Designing a minibinder for a Eubacteriales sporulation protein

A tyrosine stands out on one strand of this site, offering an aromatic ring among isoleucines, cysteines, lysines and exposed backbone. It belongs to the target, a sporulation protein from Eubacteriales. All structures and outcomes here are computed, and none has been tested in the laboratory.

Target sequence: MQLPFNHNSLYDVPDVTPDIKKSSSKITIHDNHIIYIENYKCIISCSDTRILVKTKKNTISINGICLKIEYYCPEELKISGNILYINYE

Starting binder: PLSLKEELIAAVQSEEFVFGEIIESSADHLYAARVFIEIVKEVVKSRKRARQMAKVFLSNLRYYAEERGPEHAEEDERAIEEVEKFLRELN

This is the structural model for those sequences.
């Protein structure tokens, strides 16, 4: 009897986490210079030292030096620069 | 009270590119988008800064388009498309 590699592993169960879709925002930080924000609502404002992002529950203030918005789509925002601190407002 | 053009000039010249209240209070998002594009082309020298402003403006335009609902969908889609095109031209 062969192990059921083609049945169990990849196509039987969608690997979709329901709690990531529309119910919450997720912030991912790489060291001190890249931040991703998932499921945000809008970018309220942007400067070299401060970017304000509205989410369903909070406004997030990213504070630093040489900040910029790299890209965004409805699901994901990428910010780069030198991040000094992050506030929830 | 400031006109739409005056408000957008002030926002474009500010350090933080705050467009949300201007878009929210505007009855005509397509006109606001066209005026925004015209002002950025006229007064903003840096392509990098123009791209950042357009990203912020577009984000707020999409947010308020969704918030005000489908009765304005055609106008809002046209406004969004114009800013998206402008952003592509800045590449």
């Amino acid at each position: 009897m062969q192990l059921p590699f083609n049945h169990n592993s990849l196509y039987d169960v969608p690997d979709v986490t329901p709690d990531i879709k529309k119910s919450s925002s997720k912030i991912t930080i790489h060291d001190n210079h890249i931040i991703y924000i998932e499921n945000y609502k809008c970018i309220i404002s942007c400067s070299d030292t401060r970017i304000l992002v509205k989410t369903k529950k909070n406004t997030i203030s990213i504070n630093g030096i040489c900040l910029k918005i790299e890209y965004y789509c409805p699901e994901e925002l990428k910010i780069s620069g030198n991040i000094l601190y992050i506030n929830y407002e | 009270p400031l006109s739409l053009k005056e408000e957008l000039i002030a926002a474009v010249q500010s350090e933080e590119f705050v467009f949300g209240e201007i878009i929210e209070s505007s009855a005509d998002h397509l006109y606001a988008a066209r005026v925004f594009i015209e002002i950025v082309k006229e007064v903003v020298k840096s392509r990098k800064r123009a791209r950042q402003m357009a990203k912020v403006f577009l984000s707020n335009l999409r947010y308020y388009a969704e918030e005000r609902g489908p009765e304005h969908a055609e106008e809002d889609e046209r406004a969004i498309e114009e800013v998206e095109k402008f952003l592509r031209e800045l590449n």

That tyrosine is target Tyr72. The binder meets the site with helix 4 and a loop around Glu16. Target residues are always labelled as such, and all others belong to the binder. Each mutant is made from, and compared with, the baseline, meaning the best design so far.

1. Loop residue Phe17 grazes target Ile44, Ser45 and Cys46, while Tyr63 in helix 4 rests against target Lys41, Cys42 and Lys54. What does Phe17→Glu + Tyr63→Ile do? Prediction: The modelled interaction gets much weaker, and the starting design remains the baseline. The mutant cannot be placed reliably on the target. Losing aromatic surface may be responsible, but the two changes cannot be judged separately.

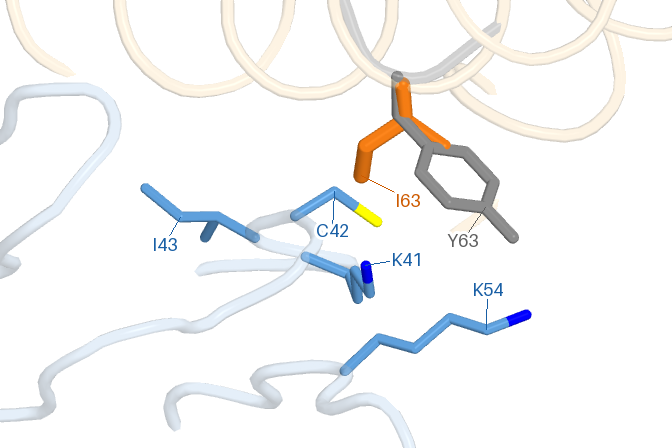
Tyr63→Ile overlaid on the baseline pose near target Lys41, Cys42, Ile43 and Lys54, with the old side chain gray, the new one orange and target residues blue. Each close-up shows one of several predicted models, with close polar atoms joined by dashes; a bond that most other predictions lack is treated as absent in the text.

2. Ser59 in helix 4 touches target Ile43 and hydrogen-bonds to its backbone. How does Ser59→His fare? Prediction: It scores far below the baseline and is set aside. No dependable binding arrangement emerges, possibly because a rigid imidazole ring does not fit so close to the target backbone.

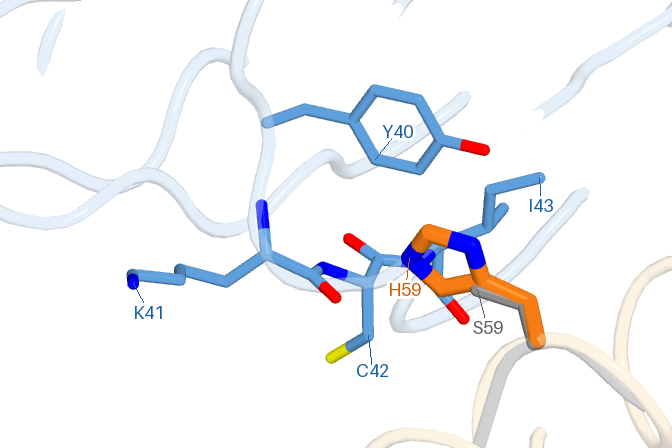
Ser59→His overlaid on the baseline pose, with target Tyr40, Lys41, Cys42 and Ile43.

3. Lys48 in helix 4 only brushes target Lys68. What follows from Lys48→Glu? Prediction: Predicted affinity rises sharply, and this mutant becomes the baseline. Glu48 also makes only glancing contact with target Lys68. Elsewhere, Glu16 gains a salt bridge with target Arg50, Val18 meets target Ser45, and Val56 meets target Ile43. Removing a positive charge beside a target lysine probably relieves repulsion and lets the binder settle more closely.

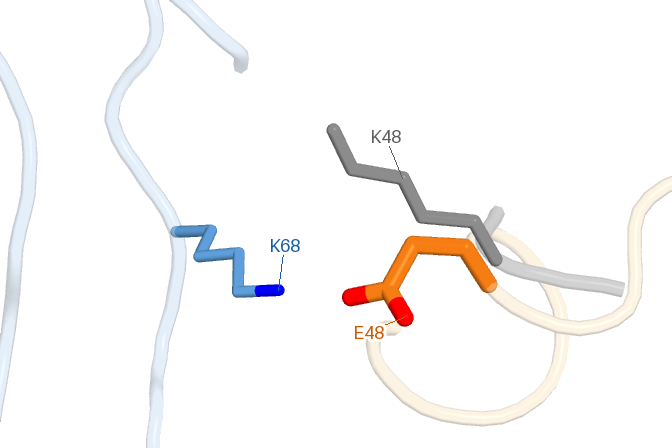
Lys48→Glu beside target Lys68.

4. Loop residue Glu15 lightly touches target Cys46 and Ser47, and Met53 in helix 4 has no lasting target contact. What is the effect of Glu15→Asp + Met53→Ala? Prediction: The pair is predicted to boost binding, and both changes are carried forward. Asp15 keeps the same faint contacts, Ala53 stays off the target, and Phe17 stops packing against target Cys46. These contacts do not explain the gain, and neither change can take the credit alone.

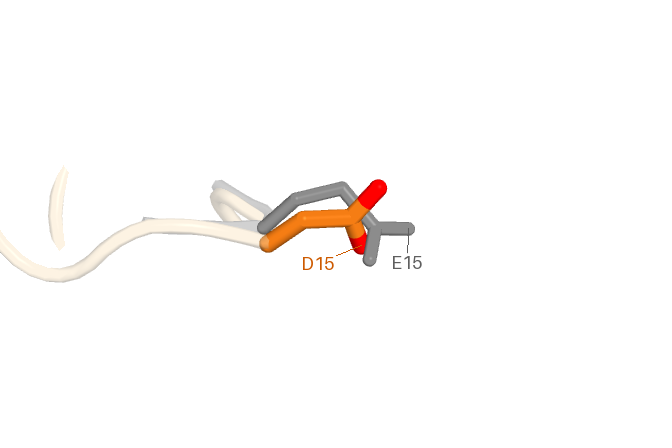
Glu15→Asp, with no target residue near enough to be drawn.

5. Neither Phe19 in the loop nor Leu87 in helix 5 touches the target consistently. How does Phe19→Met + Leu87→Phe compare with the baseline? Prediction: It is strongly disfavored by the calculation and is dropped. The new side chains also lack steady target contacts. Glu16 gains a backbone hydrogen bond with target Cys46 but loses its hold on target Ser45 and Ser47, while Asn60 meets target Cys42. Altered packing within the binder may shift the loop.

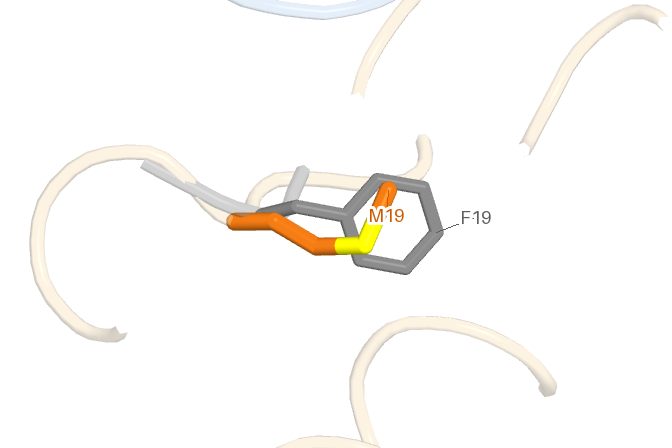
Phe19→Met, with no target residue within drawing range.

6. The ring of Tyr63 lies against target Lys41, Cys42 and Lys54. What happens with Tyr63→Asp? Prediction: Predicted affinity falls steeply, so tyrosine stays. Asp63 still touches target Cys42 and forms a salt bridge with target Lys54, but no longer covers target Lys41. Ser59 picks up target Cys42, and Val56 loses target Cys46. An exposed charge pair seems a poor substitute for a broad ring lying along the lysines' hydrocarbon stems.

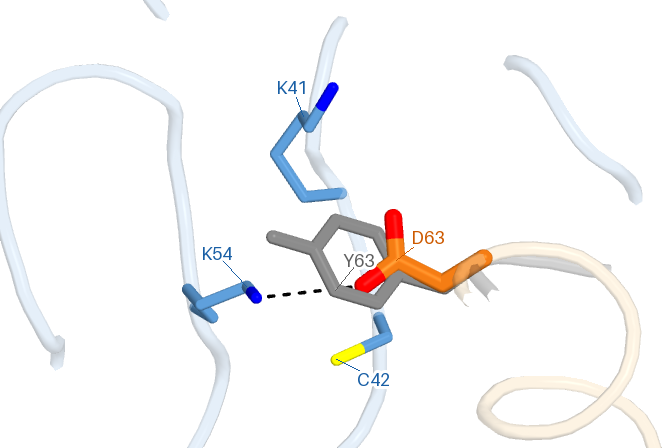
Tyr63→Asp with target Lys41, Cys42 and Lys54.

7. Glu16 hydrogen-bonds to target Ser45, lies against target Ser45 and Ser47, and pairs with target Arg50. Asn60 in helix 4 hydrogen-bonds to the backbone of target Ile43. What comes of Glu16→Gln + Asn60→Asp? Prediction: The mutant scores far below the baseline and is not kept. Its placement on the target is uncertain. Glutamine cannot form a salt bridge and aspartate lacks asparagine's hydrogen-bond donor, so either change could be costly despite preserving shape.

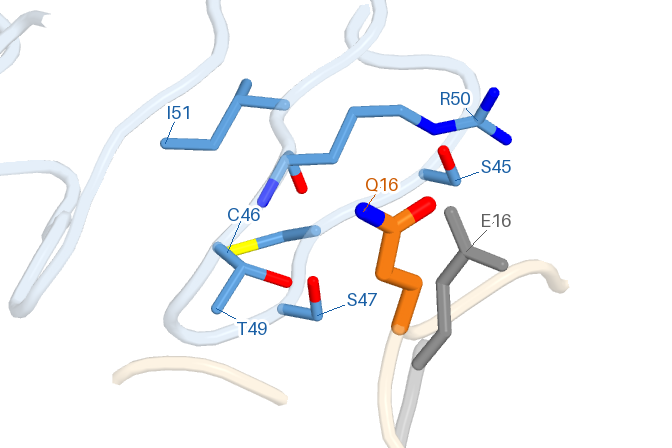
Glu16→Gln overlaid on the baseline pose, with target residues including Ser45, Cys46, Ser47 and Arg50.

8. Gln52 in helix 4 lies along target Lys68 and Ile69 and hydrogen-bonds to the latter's backbone, while Leu87 has no regular target partner. Where does Gln52→Val + Leu87→Trp rank? Prediction: The pair is predicted to diminish binding greatly, and the baseline stands. Val52 merely grazes target Cys46. Trp87 reaches target Tyr71 and Ser59 meets target Cys42, but Lys55 loses its hydrogen bonds to the target backbone and Val56 leaves target Cys46. Losing glutamine's reach and amide is a plausible cause, though the tryptophan may contribute.

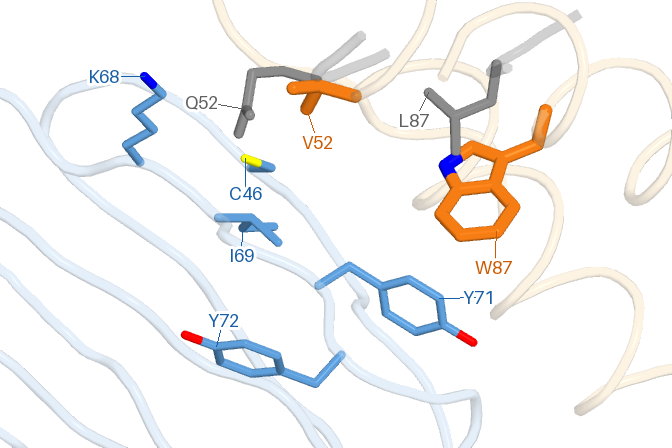
Gln52→Val + Leu87→Trp with target Cys46, Lys68, Ile69, Tyr71 and Tyr72.

9. With Gln52 contacting target Lys68 and Ile69, what does Gln52→Lys do? Prediction: The modelled interaction gets far weaker, and glutamine is retained. Lys52 touches target Cys46, forms a salt bridge with target Asp48 and hydrogen-bonds to the backbone of target Leu67. Packing is lost between Val18 and target Ser45, and between Arg62 and target Tyr72. The new partners apparently cannot replace glutamine's fit against target Ile69.

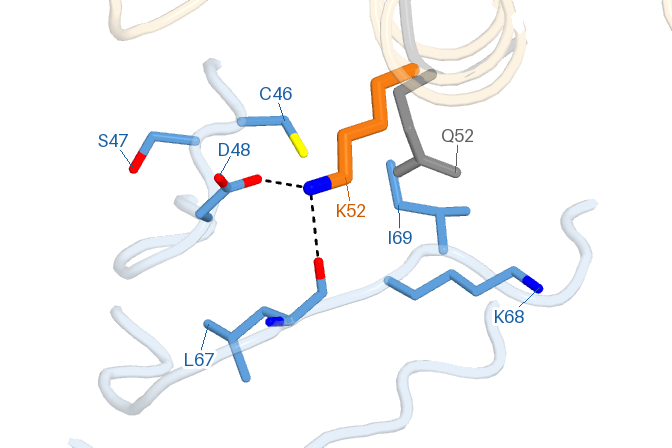
Gln52→Lys among target Cys46, Ser47, Asp48, Leu67, Lys68 and Ile69.

10. Glu16 engages target Ser45, Ser47 and Arg50, and Gln52 engages target Lys68 and Ile69. How does Glu16→Val + Gln52→Thr fare? Prediction: Predicted affinity falls a long way, and neither change is kept. The calculation finds no convincing complex. Both replacements are short and branched, so they probably miss the original polar partners, although their shares of the loss are unknown.

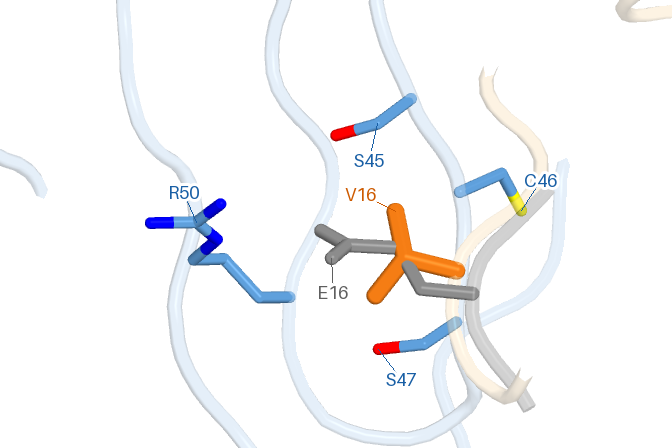
Glu16→Val from the double mutant, overlaid on the baseline pose near target Ser45, Cys46, Ser47 and Arg50.

11. Val56 in helix 4 sits against target Ile43 and Cys46. What is expected of Val56→Phe? Prediction: It is heavily disfavored by the calculation, so valine stays. No trustworthy placement is found. A likely reading is that the phenyl ring overfills the available space and holds the helix away from the target.

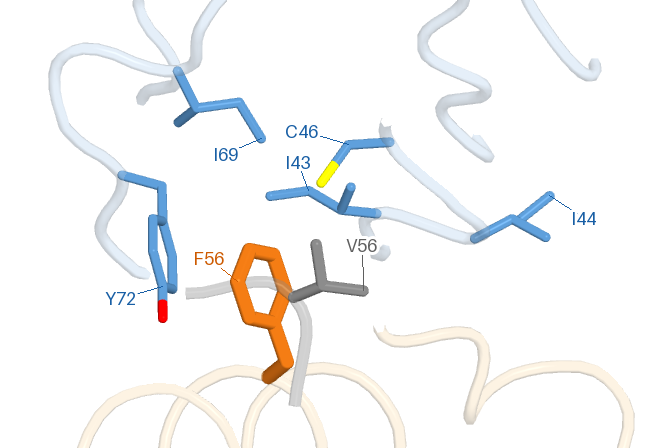
Val56→Phe with target Ile43, Ile44, Cys46, Ile69 and Tyr72.

12. Glu16 touches target Ser47 and makes polar links to target Ser45 and Arg50. What results from Glu16→Tyr? Prediction: This change is predicted to diminish binding and is left behind. Tyr16 rests on target Ser47 and forms a backbone-to-backbone hydrogen bond with target Cys46, while Phe17 loses its equivalent bond. The loop appears to stay attached in a shifted arrangement that does not make up for the missing carboxylate.

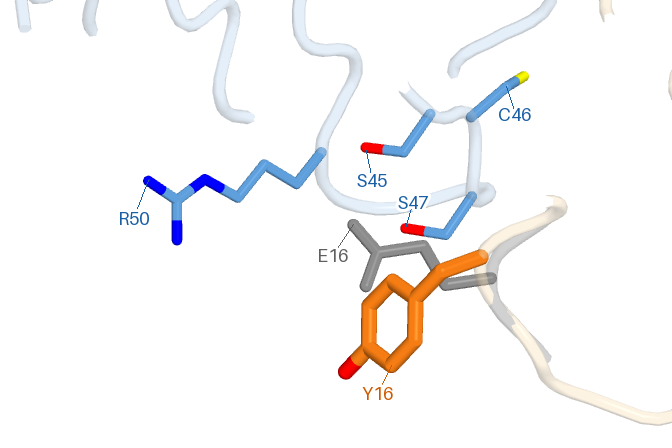
Glu16→Tyr beside target Ser45, Cys46, Ser47 and Arg50.

13. Starting again from Glu16 and its contacts with target Ser45, Ser47 and Arg50, what does Glu16→Val do alone? Prediction: It scores far below the baseline and is discarded. The binder has no well-defined position on the target. Valine lacks the carboxylate, as tyrosine does, and its small branched side chain may also be less able to support another loop arrangement. This change alone could account for the large loss in mutant 10.

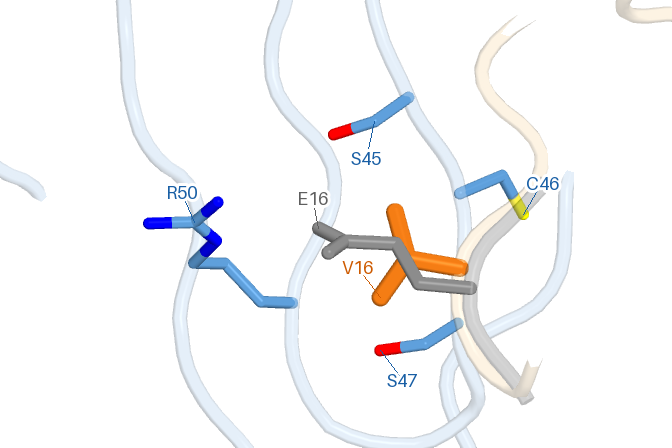
Glu16→Val alone, overlaid on the baseline pose near target Ser45, Cys46, Ser47 and Arg50.

14. Gln52 meets target Lys68 and Ile69, and Tyr63 covers target Lys41, Cys42 and Lys54. How does Gln52→Asn + Tyr63→His compare? Prediction: The modelled interaction gets much weaker, leaving the baseline in place. Asn52 packs only against target Cys46, and His63 only against target Cys42, which Ser59 now touches too. Lys55 loses its bond to target Glu70, Val56 its packing with target Cys46, and Arg62 its packing with target Tyr72. Related chemistry with a shorter reach seems insufficient at one or both positions.

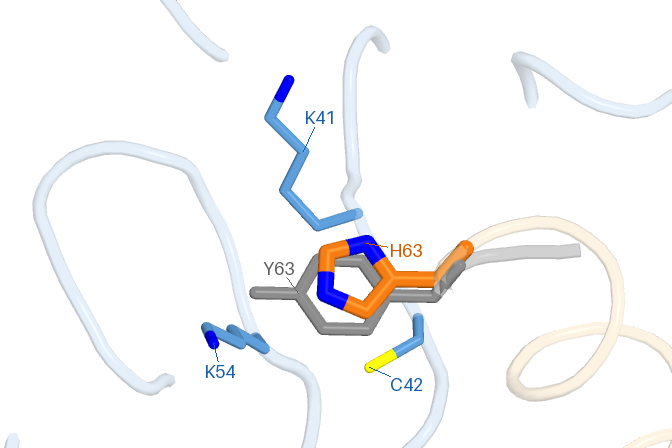
Tyr63→His with target Lys41, Cys42 and Lys54.

15. Lys55 in helix 4 leans on target Ile69 and hydrogen-bonds to the backbone of target Ile69 and Glu70, while Ser59 bonds to that of target Ile43. What follows from Lys55→Ser + Ser59→Asp? Prediction: Predicted affinity falls, and the pair is not adopted. Ser55 touches target Tyr72. Asp59 keeps the backbone bond, adds a hydrogen bond to target Tyr40, and contacts target Tyr40, Cys42, Ile43 and Tyr72, while Tyr63 slips off target Lys54. The cost may lie in reduced nonpolar surface at position 55 or a partly buried charge at position 59.

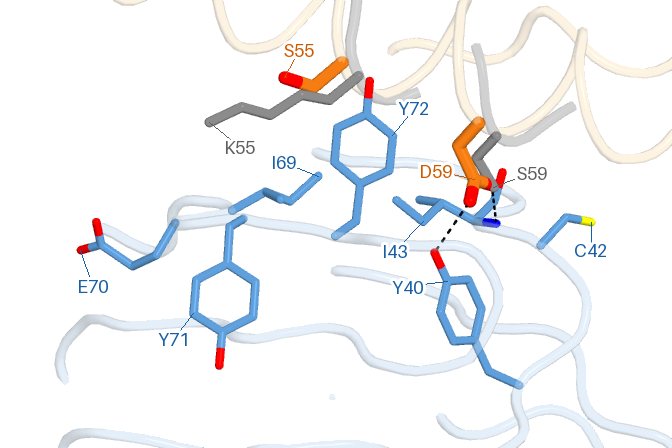
Lys55→Ser + Ser59→Asp with target residues including Tyr40, Ile43, Ile69 and Tyr72.

16. Lys55 lays its stem against target Ile69 and bonds to the backbone of target Ile69 and Glu70. What is the effect of Lys55→Ile? Prediction: The modelled interaction gets stronger, and Ile55 joins the baseline. It nestles against target Ile69 and Tyr72, while Arg51 takes up a hydrogen bond to the backbone of target Ile69. Val56 loses its packing with target Ile43 and Cys46, as does Arg62 with target Tyr72. A hydrophobic side chain probably suits this patch, with Arg51 assuming part of lysine's polar role.

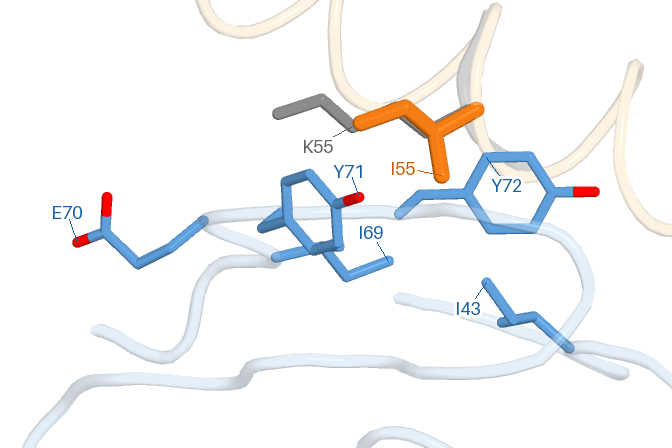
Lys55→Ile with target Ile43, Ile69, Glu70, Tyr71 and Tyr72.

17. Ile55 spans target Ile69 and Tyr72. Where does Ile55→Trp rank? Prediction: It scores about level with the baseline, which keeps isoleucine. Trp55 spreads across target Ile69, Glu70, Tyr71 and Tyr72. Val56 regains target Ile43, and Ser59 and Asn60 meet target Cys42, but the hydrogen bonds from Arg51 to target Ile69 and from Arg62 to target Tyr72 disappear. Added packing and lost polar contacts may roughly cancel.

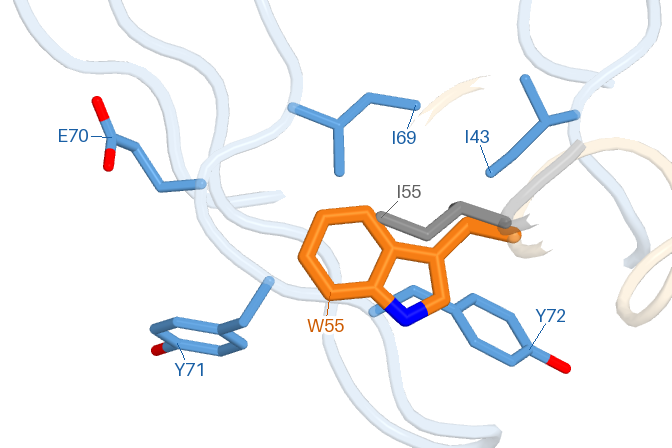
Ile55→Trp with target Ile43, Ile69, Glu70, Tyr71 and Tyr72.

18. Glu48 skims target Lys68 and Ile69. What happens with Glu48→Gln? Prediction: Predicted affinity is essentially unchanged, and glutamate stays. Gln48 makes the same light contacts. Since a neutral residue serves about as well, the gain in mutant 3 probably owes more to removing lysine than to adding a negative charge.

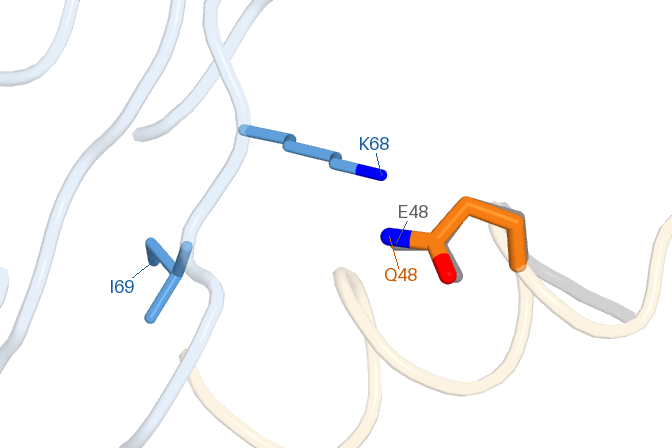
Glu48→Gln beside target Lys68 and Ile69.

The best design overall is mutant 16, which carries Glu15→Asp + Lys48→Glu + Met53→Ala + Lys55→Ile. It scores far above the starting binder, and its interface is predicted with confidence.

Final binder: PLSLKEELIAAVQSDEFVFGEIIESSADHLYAARVFIEIVKEVVKSRERARQAAIVFLSNLRYYAEERGPEHAEEDERAIEEVEKFLRELN

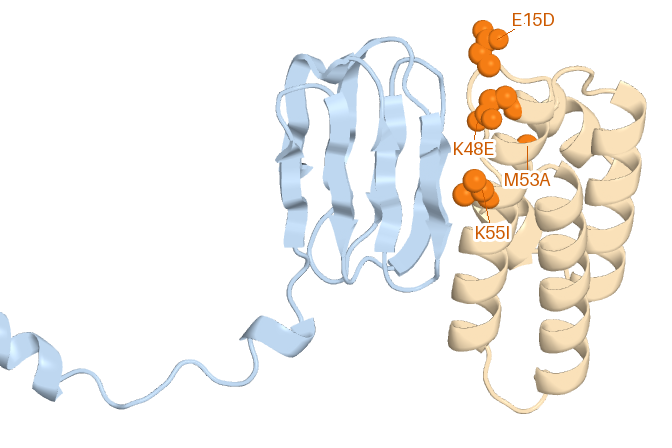
The final complex, with the target pale blue, the binder pale orange and the side chains that differ from the start as orange spheres.

Against this target, the predictions favor a helix that hydrogen-bonds to exposed backbone while covering the nonpolar surface beside it. Arg51 and Gln52 bond to target Ile69, and Ser59 and Asn60 to target Ile43. Of the residues tried, glutamine is preferred at position 52, a small serine at 59, a compact valine at 56 and tyrosine at 63, where it covers target Lys41, Cys42 and Lys54. Position 55 favors a hydrophobic side chain, isoleucine or tryptophan, joining Leu58 and Arg62 around target Tyr72. Position 48 can be acidic or neutral.

In the loop, the calculation favors Glu16 for its links to target Ser45 and Arg50, supported by the backbone of Phe17 against target Cys46 and by Val18 against target Ser45. Asp15 and Ala53 are favored as a pair. The predictions argue against lysine at 48 or 52, rings at 56 or 59, aspartate at 63, and valine or tyrosine at 16. They also suggest care with Phe19 and Leu87, whose joint replacement is costly even though neither steadily touches the target.